How does an antibody grip a surface where acids, lysines and tyrosines lie side by side? It has to accommodate both signs of charge, cover aromatic rings and repay the hydrogen bonds that polar groups lose when water is displaced. The surface here belongs to a proline-tRNA ligase class II C-terminal domain-containing protein from the FCB group. Every structure and binding outcome below is computed, not measured.

The target sequence: MKIQDNILKKALDYRDTHITKVNSYAEFKEVLENKGGFVLAHWDGTPETEAAIQEETKATIRCIPLDSKKEDGVCIYSGKPSTQRVLFAKAY

The starting antibody Fv: VH: EVQLVQSGAEVKKPGASVKVSCKASGYTYDDYYAYWVRQAPGQGLEWIGEINPEYGNTNFNEKFKSRATLTVDTSTSTAYLELSSLRSEDTAVYYCARLWALDYWGQGTLVTVSS VL: DIQMTQSPSSLSASVGDRVTITCKASQNIKPFVAWFQQKPGKAPKGLIYSATNLYSGVPSRFSGSGSGTDFTLTISSLQPEDFATYYCQQHYYYPLTFGQGTKVEIK

In silico complex, binder last:
């Protein structure tokens, strides 16, 4: 279970980290490789795309923010519809 | 209706700079990248770079990285490309675009560099 | 840099023909290919992103396929407004790169 029940605590722990919002897989990879930190991006909700992203970048979903606003967009990997962003980071 | 309206044609001498604007209407740049592409006369398309407007992150074609600056003014919904140290090879139509799941292009800005 | 090679560089076709344009990447780019249409004197128009997804408002006669290195744009029944130059573009690696274009002309 990667969804966390304490988003407020997580937000306070993140204040010294960089969270970058991206809308393309090319920038997603660039940020993870060169800038690091956390990436906020649209995900289609499928384990298949999470697995593909992990294989290619070593990043996994860390949380789905509980208080996030709905934001229409498309999954950075599949191009399929997504209604909110999720937080990605490398596992190590 | 979403529109991207670019600034007018420019004529420049070698060594000068040009700044092309791209004003969006019908949406803001807050959540969507500004892409810049150029096309020399009779040639194909060449990607210059892109800017993520929320964080100001840029990614460039290395060919342009030392001479190009991308900015976005979110208060006016206007993206800018500035290209310095112009050469005759920079003569092209310059396009701004917003891509990925939404496809909008500006009308193009002809920049002519001649002595 | 990823090179995108289109075939053919030009073709002649009649209204109603099925047209197929191919694009080959120099490396595996997964499905991260877009296709654009450009008419003389106009800005490009997006047709397809991520190899198979149609942009909003694109007629269903356009379709894309492929994965890895080999990609195809198909127009199932060519219409008068489809005579244009077509470009593929990869969006998996920076720098983003275009194919050299395929000109589709009236026979």
């Amino acid at each position: 279970m990667k969804i966390q029940d304490n988003i407020l605590k997580k937000a306070l722990d993140y204040r010294d980290t960089h969270i970058t919002k991206v809308n393309s897989y090319a920038e997603f990879k660039e940020v993870l490789e060169n800038k690091g930190g956390f990436v906020l991006a649209h995900w289609d909700g499928t384990p298949e795309t999470e697995a593909a992203i992990q294989e290619e970048t070593k990043a996994t979903i860390r949380c789905i923010p509980l208080d996030s606003k709905k934001e229409d967009g498309v999954c950075i990997y599949s191009g399929k519809p997504s209604t909110q962003r999720v937080l990605f980071a490398k596992a190590y | 209706e979403v529109q991207l309206v670019q600034s007018g044609a420019e004529v420049k001498k070698p060594g000068a700079s040009v700044k092309v604007s791209c004003k969006a209407s019908g949406y803001t740049y807050d959540d969507y990248y500004a892409y810049w592409v150029r096309q020399a006369p009779g040639q194909g398309l060449e990607w210059i770079g892109e800017i993520n407007p929320e964080y100001g992150n840029t990614n460039f074609n290395e060919k342009f990285k030392s001479r190009a600056t991308l900015t976005v003014d979110t208060s006016t919904s206007t993206a800018y490309l500035e290209l310095s140290s112009l050469r005759s090879e920079d003569t092209a139509v310059y396009y701004c675009a917003r891509l990925w799941a939404l496809d909008y292009w500006g009308q193009g800005t002809l920049v002519t560099v001649s002595s | 840099d990823i090179q995108m090679t289109q075939s053919p560089s030009s073709l002649s076709a009649s209204v109603g023909d099925r047209v197929t344009i191919t694009c080959k990447a120099s490396q595996n780019i997964k499905p991260f290919v877009a296709w654009f249409q450009q008419k003389p004197g106009k800005a490009p128009k997006g047709l397809i992103y991520s190899a198979t997804n149609l942009y909003s408002g694109v007629p269903s006669r356009f379709s894309g396929s492929g994965s890895g290195t080999d990609f195809t744009l198909t127009i199932s029944s060519l219409q008068p407004e489809d005579f244009a130059t077509y470009y593929c573009q990869q969006h998996y690696y920076y720098p983003l790169t275009f194919g050299q274009g395929t000109k589709v002309e009236i026979k």

Numbering is sequential along each chain. At the start, heavy CDR-H1 and CDR-H2 meet target Lys21, Asn23 and Glu27, while light CDR-L3 lies against the target helix bearing Tyr25, Lys29 and Glu30. Each mutant is built on the running best and compared with it.

Is predicted binding lost with light Phe32Ile + light Tyr92Gln? Yes, it declines sharply. Light Phe32 in CDR-L1 rests against target Tyr25 and Tyr77, while light Tyr92 in CDR-L3 covers target Tyr25, Lys29 and Glu56 and hydrogen-bonds to the last two. The mutant cannot be placed reliably, so its contacts are unknown, but removing both rings probably uncovers this shared patch.

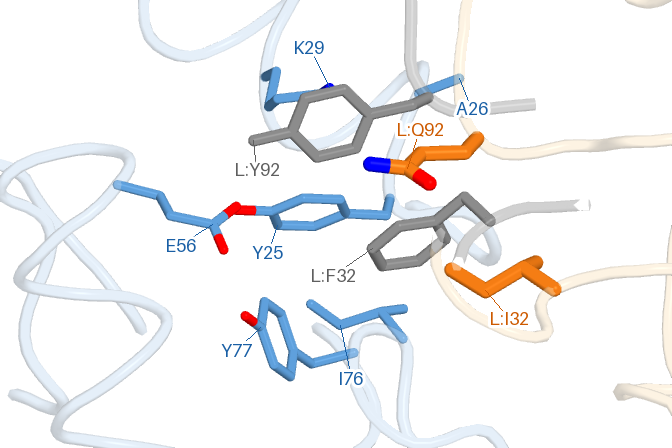
Light Phe32Ile + light Tyr92Gln near target Tyr25, Glu56 and Tyr77, with old side chains gray, new ones orange and target residues blue. Each close-up shows one of several predicted models, with close polar atoms joined by dashes; a bond that most other predictions lack is treated as absent in the text.

What is the computed binding outcome of light Phe32Trp + light Tyr92Lys? Greatly impaired binding, again without a trustworthy pose. Tryptophan may crowd the target tyrosines, and lysine, though it could pair with target Glu56, offers no flat packing face. Either replacement could be responsible.

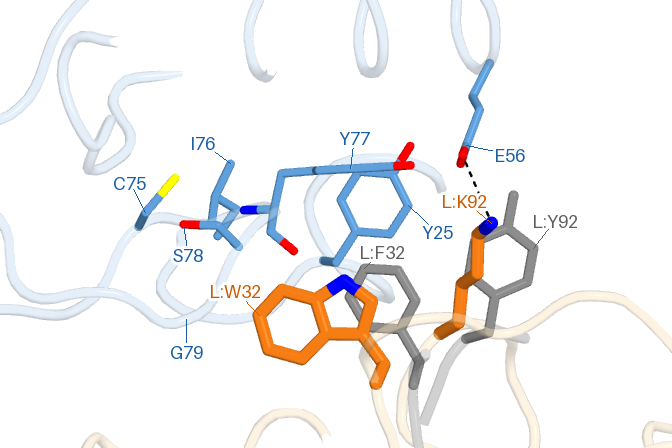
Light Phe32Trp + light Tyr92Lys beside target Tyr25, Glu56 and Tyr77.

Does light Phe32Val + light Tyr94Asp weaken modelled binding? Yes, severely. Light Tyr94 in CDR-L3 lies across target Ala26, Glu27 and Glu30. The mutant's placement is uncertain, but aspartate would bring negative charge toward two acids, while valine would have less reach than phenylalanine.

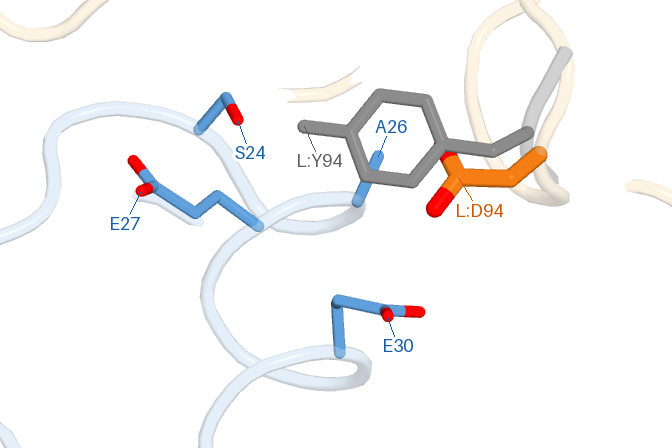
Light Tyr94Asp, overlaid on the earlier design's pose, near target Ala26, Glu27 and Glu30.

Does heavy Glu54Gln + heavy Asn59Lys weaken or strengthen the predicted association? It does neither appreciably. In CDR-H2, heavy Gln54 still touches target Lys21 but gives up the salt bridge. Heavy Lys59 forms one with target Glu30, which the asparagine only grazed. The two changes may cancel, and the starting design remains the running best.

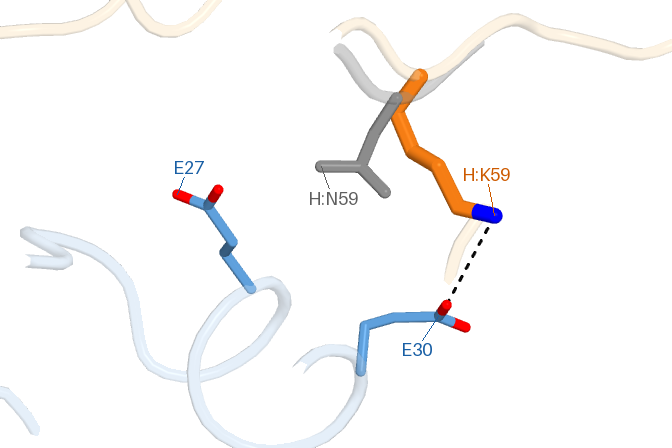
Heavy Asn59Lys with target Glu27 and Glu30.

Does heavy Trp100Gln + heavy Ala101Gly bring stronger binding than the running best? Yes, stronger binding is predicted, and both CDR-H3 replacements carry forward. The tryptophan covered target Val74, Ile76 and Gly79 and hydrogen-bonded to the backbone of target Asn23. Glutamine simply rests against that asparagine, and glycine keeps little of alanine's contact with target Val74. Elsewhere, light Asn53 gains a hydrogen bond to target Lys80. The local losses do not explain the improvement, though a slimmer loop might let the antibody settle differently.

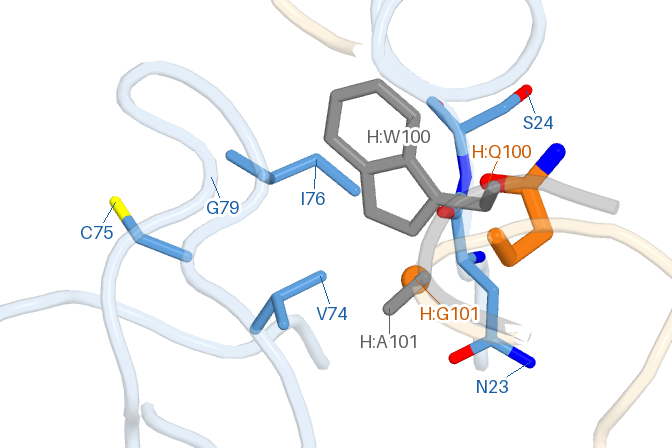
Heavy Trp100Gln + heavy Ala101Gly near target Asn23, Val74, Ile76 and Gly79.

Is binding expected to be lost with heavy Asp103Ser + light Phe32His? Yes, it declines. Heavy position 103 in CDR-H3 has no lasting target contact in either form. Histidine still meets target Tyr25 and Tyr77, and light Tyr93 gains contact with target Lys29. A more polar ring may suit those tyrosines less well, although an indirect effect of the heavy replacement is also possible.

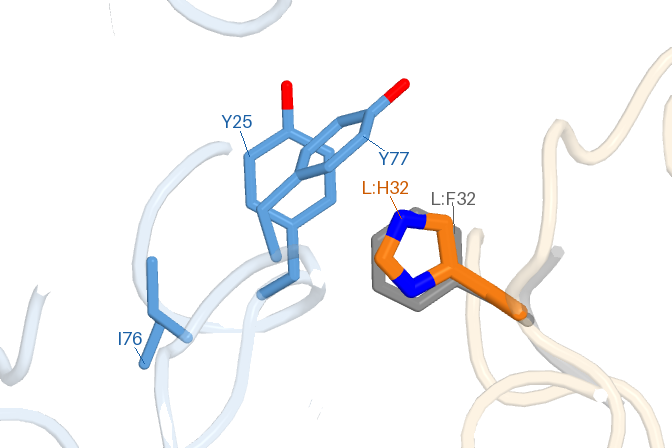
Light Phe32His with target Tyr25, Ile76 and Tyr77.

How does computed binding fare with heavy Asn57Ser + heavy Asn59His? It is essentially unchanged, and the pair is not kept. In CDR-H2, the shorter serine loses a hydrogen bond to target Glu27, while histidine lies against target Glu27 and Glu30 and bonds to the latter. With small shifts elsewhere, this looks like an even exchange.

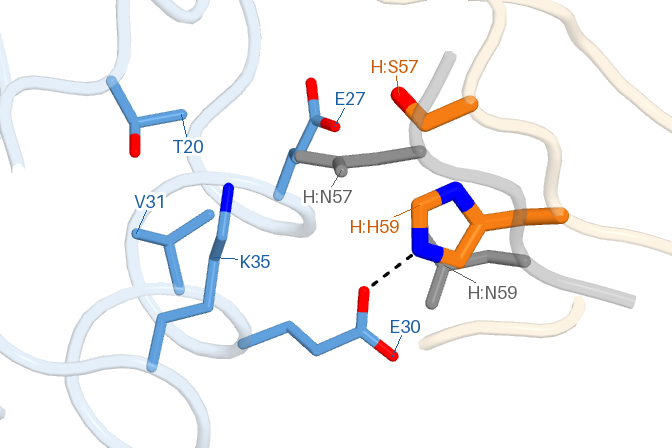
Heavy Asn57Ser + heavy Asn59His near target Glu27 and Glu30.

Does heavy Tyr35Leu + light Tyr94Lys weaken predicted binding? Yes, greatly, and no dependable pose emerges. Heavy Tyr35 in CDR-H1 only brushed target Ser24 but may support neighboring loops. Lysine at light 94 would complement target Glu27 and Glu30, yet charge apparently cannot make up for the two missing rings.

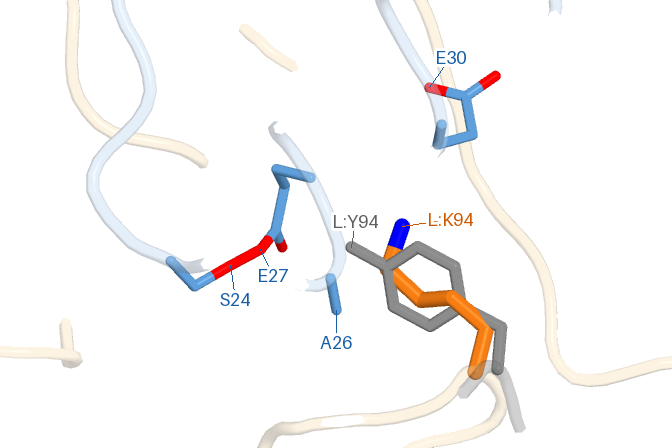
Light Tyr94Lys near target Ala26, Glu27 and Glu30.

Does heavy Asp31Asn + heavy Tyr33Asn weaken or strengthen the modelled association? Neither, so the running best stands. In CDR-H1, heavy position 31 loses its salt bridge to target Lys21 but also escapes the like charge of target Glu71. Heavy Asn33 gives up the ring's packing while still hydrogen-bonding to target Asn23 and Glu27, suggesting that a small polar group can suffice here.

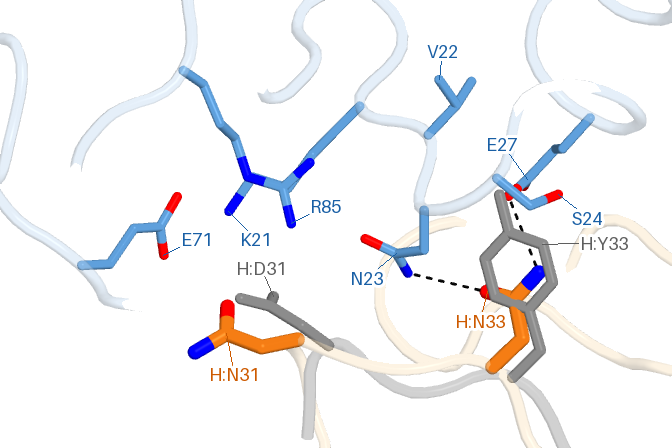
Heavy Asp31Asn + heavy Tyr33Asn with target Lys21, Asn23, Glu27 and Glu71.

Does light Asn53Arg + light Tyr93Ser bind more strongly than the running best? Yes, according to the prediction, and both replacements are kept. In CDR-L2, the asparagine hydrogen-bonded to target Ser78 and Lys80. Arginine instead bonds to the backbone of target Gly79 and lies along that residue and target Lys80. In CDR-L3, serine hydrogen-bonds to target Lys29, which the tyrosine hardly reached. Either gain may outweigh the packing lost between light Lys30 and target Glu56.

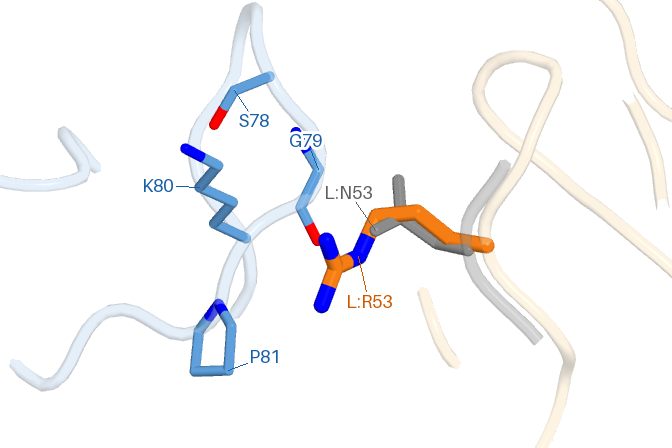
Light Asn53Arg beside target Ser78, Gly79 and Lys80.

Is computed binding lost with heavy Tyr33Trp + light Tyr94Leu? Yes, it declines. Tryptophan keeps a hydrogen bond to target Glu27 but shifts its backbone bond from target Asn23 to Lys21. Leucine still touches target Ala26 and Glu30 but leaves target Glu27, which also loses its bond from heavy Asn52. Despite new contacts elsewhere, the fit around this acid may be poorer.

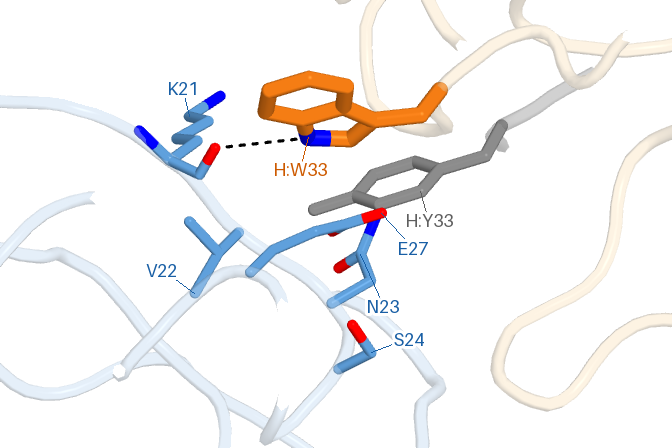
Heavy Tyr33Trp near target Lys21, Asn23 and Glu27.

What binding outcome is predicted for light Tyr49Gly + light Tyr92Ala? Severely impaired binding. Light Tyr49, a framework residue, touched and hydrogen-bonded to target Gly79, whereas glycine makes no stable contact. Light Ala92 bonds through its backbone to target Ala26 and Lys29 but lacks the ring's packing and the bond to target Glu56. Backbone bonds seem insufficient when both patches are stripped.

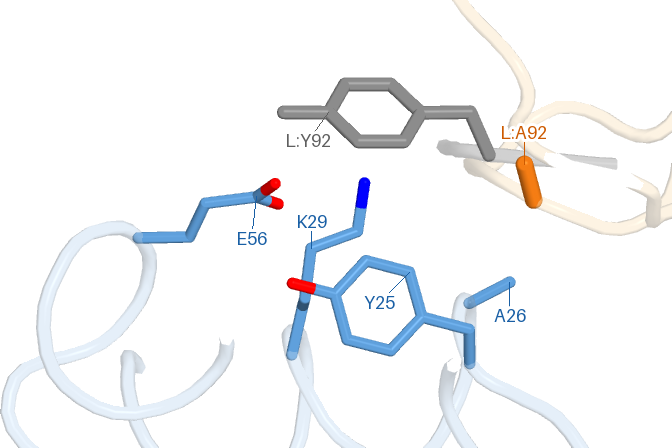
Light Tyr92Ala with target Tyr25, Ala26, Lys29 and Glu56.

Does heavy Asn52His + light Tyr94Trp weaken modelled binding? Yes, it does. In CDR-H2, histidine retains the bond to the backbone of target Lys21 but loses the one to target Glu27. Tryptophan covers the same helix residues as tyrosine. Heavy Tyr33 loses its bonds to target Asn23 and Glu27, although heavy Tyr35 gains one to the acid. The larger side chains plausibly disturb this polar network.

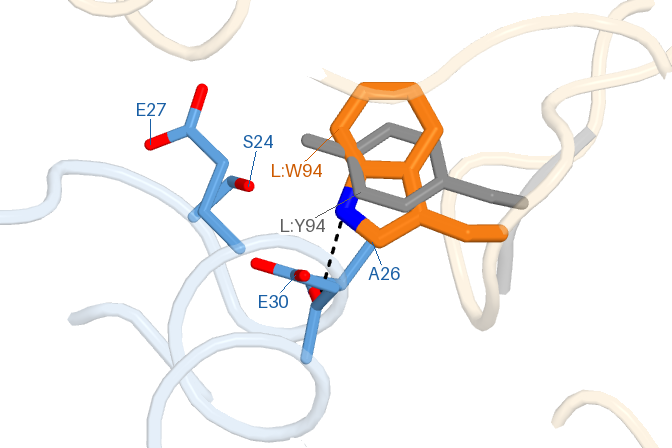
Light Tyr94Trp beside target Ala26, Glu27 and Glu30.

Does light Arg53Lys + light Tyr92Phe weaken or strengthen the predicted association? It weakens it. Lysine keeps the charge but loses arginine's hold on target Gly79 and Lys80. Phenylalanine still meets target Tyr25, but loses the hydrogen bond to target Glu56 and the packing against it and target Lys29. Light Lys30 gains a salt bridge to that acid, apparently too little compensation for losing both guanidinium and hydroxyl.

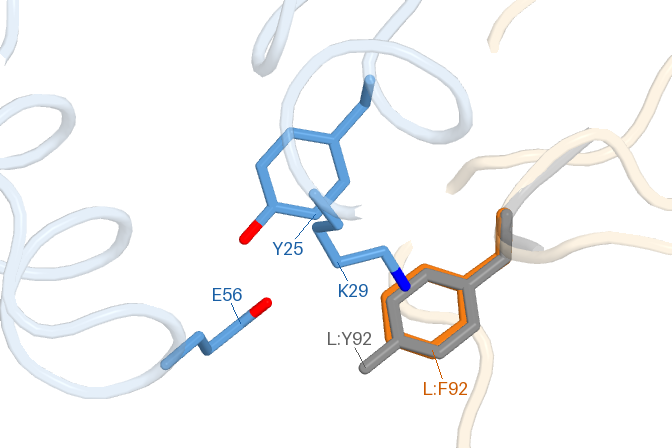
Light Tyr92Phe with target Tyr25, Lys29 and Glu56.

Does heavy Tyr33Asn + light His91Gln bring stronger binding than the running best? Yes, stronger binding is computed, and both replacements are kept. Heavy Asn33 retains the hydrogen bond to target Glu27 while shedding the tyrosine's other contacts, and heavy Tyr32 takes over from heavy Gln100 against target Asn23. Light position 91 in CDR-L3 only skims target Ala26 before and after. The contacts do not clearly explain the gain, and neither replacement is tested alone.

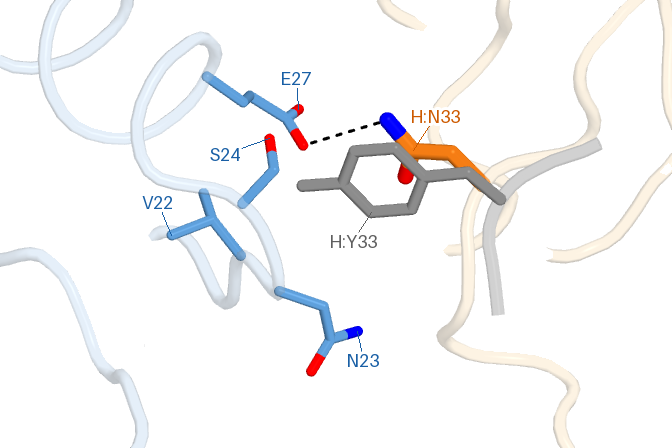
Heavy Tyr33Asn near target Asn23 and Glu27.

This mutant is the best overall, with far better predicted binding than the start. It carries heavy Tyr33Asn + Trp100Gln + Ala101Gly and light Asn53Arg + His91Gln + Tyr93Ser.

Its sequence: VH: EVQLVQSGAEVKKPGASVKVSCKASGYTYDDYNAYWVRQAPGQGLEWIGEINPEYGNTNFNEKFKSRATLTVDTSTSTAYLELSSLRSEDTAVYYCARLQGLDYWGQGTLVTVSS VL: DIQMTQSPSSLSASVGDRVTITCKASQNIKPFVAWFQQKPGKAPKGLIYSATRLYSGVPSRFSGSGSGTDFTLTISSLQPEDFATYYCQQQYSYPLTFGQGTKVEIK

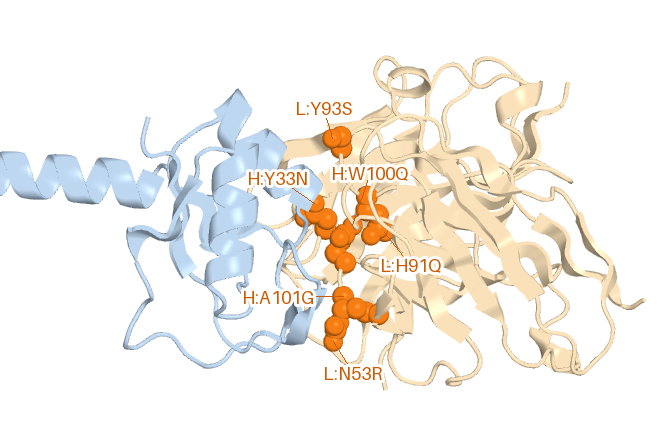
The final complex, with the target pale blue, the binder pale orange and side chains that differ from the start as orange spheres.

What, then, does this target want from a binder? The predictions favor light Phe32 against target Tyr25 and Tyr77, light Tyr92 with its hydroxyl reaching target Glu56, and light Tyr94 across target Ala26, Glu27 and Glu30. Every mutant that alters one of these rings fares worse, though always with a second replacement present. The favored design also meets target Gly79 with light Tyr49 and Arg53, and offers target Lys29 the small hydroxyl of light Ser93.

On the heavy side, the predictions favor compact hydrogen-bond donors, with heavy Asn33, Asn52 and Asn57 surrounding target Glu27, and a slim heavy Gln100 and Gly101. They argue against adding bulk around that acid at heavy 33 or 52, and against trading the three light-chain rings for charged, aliphatic or even similar aromatic side chains.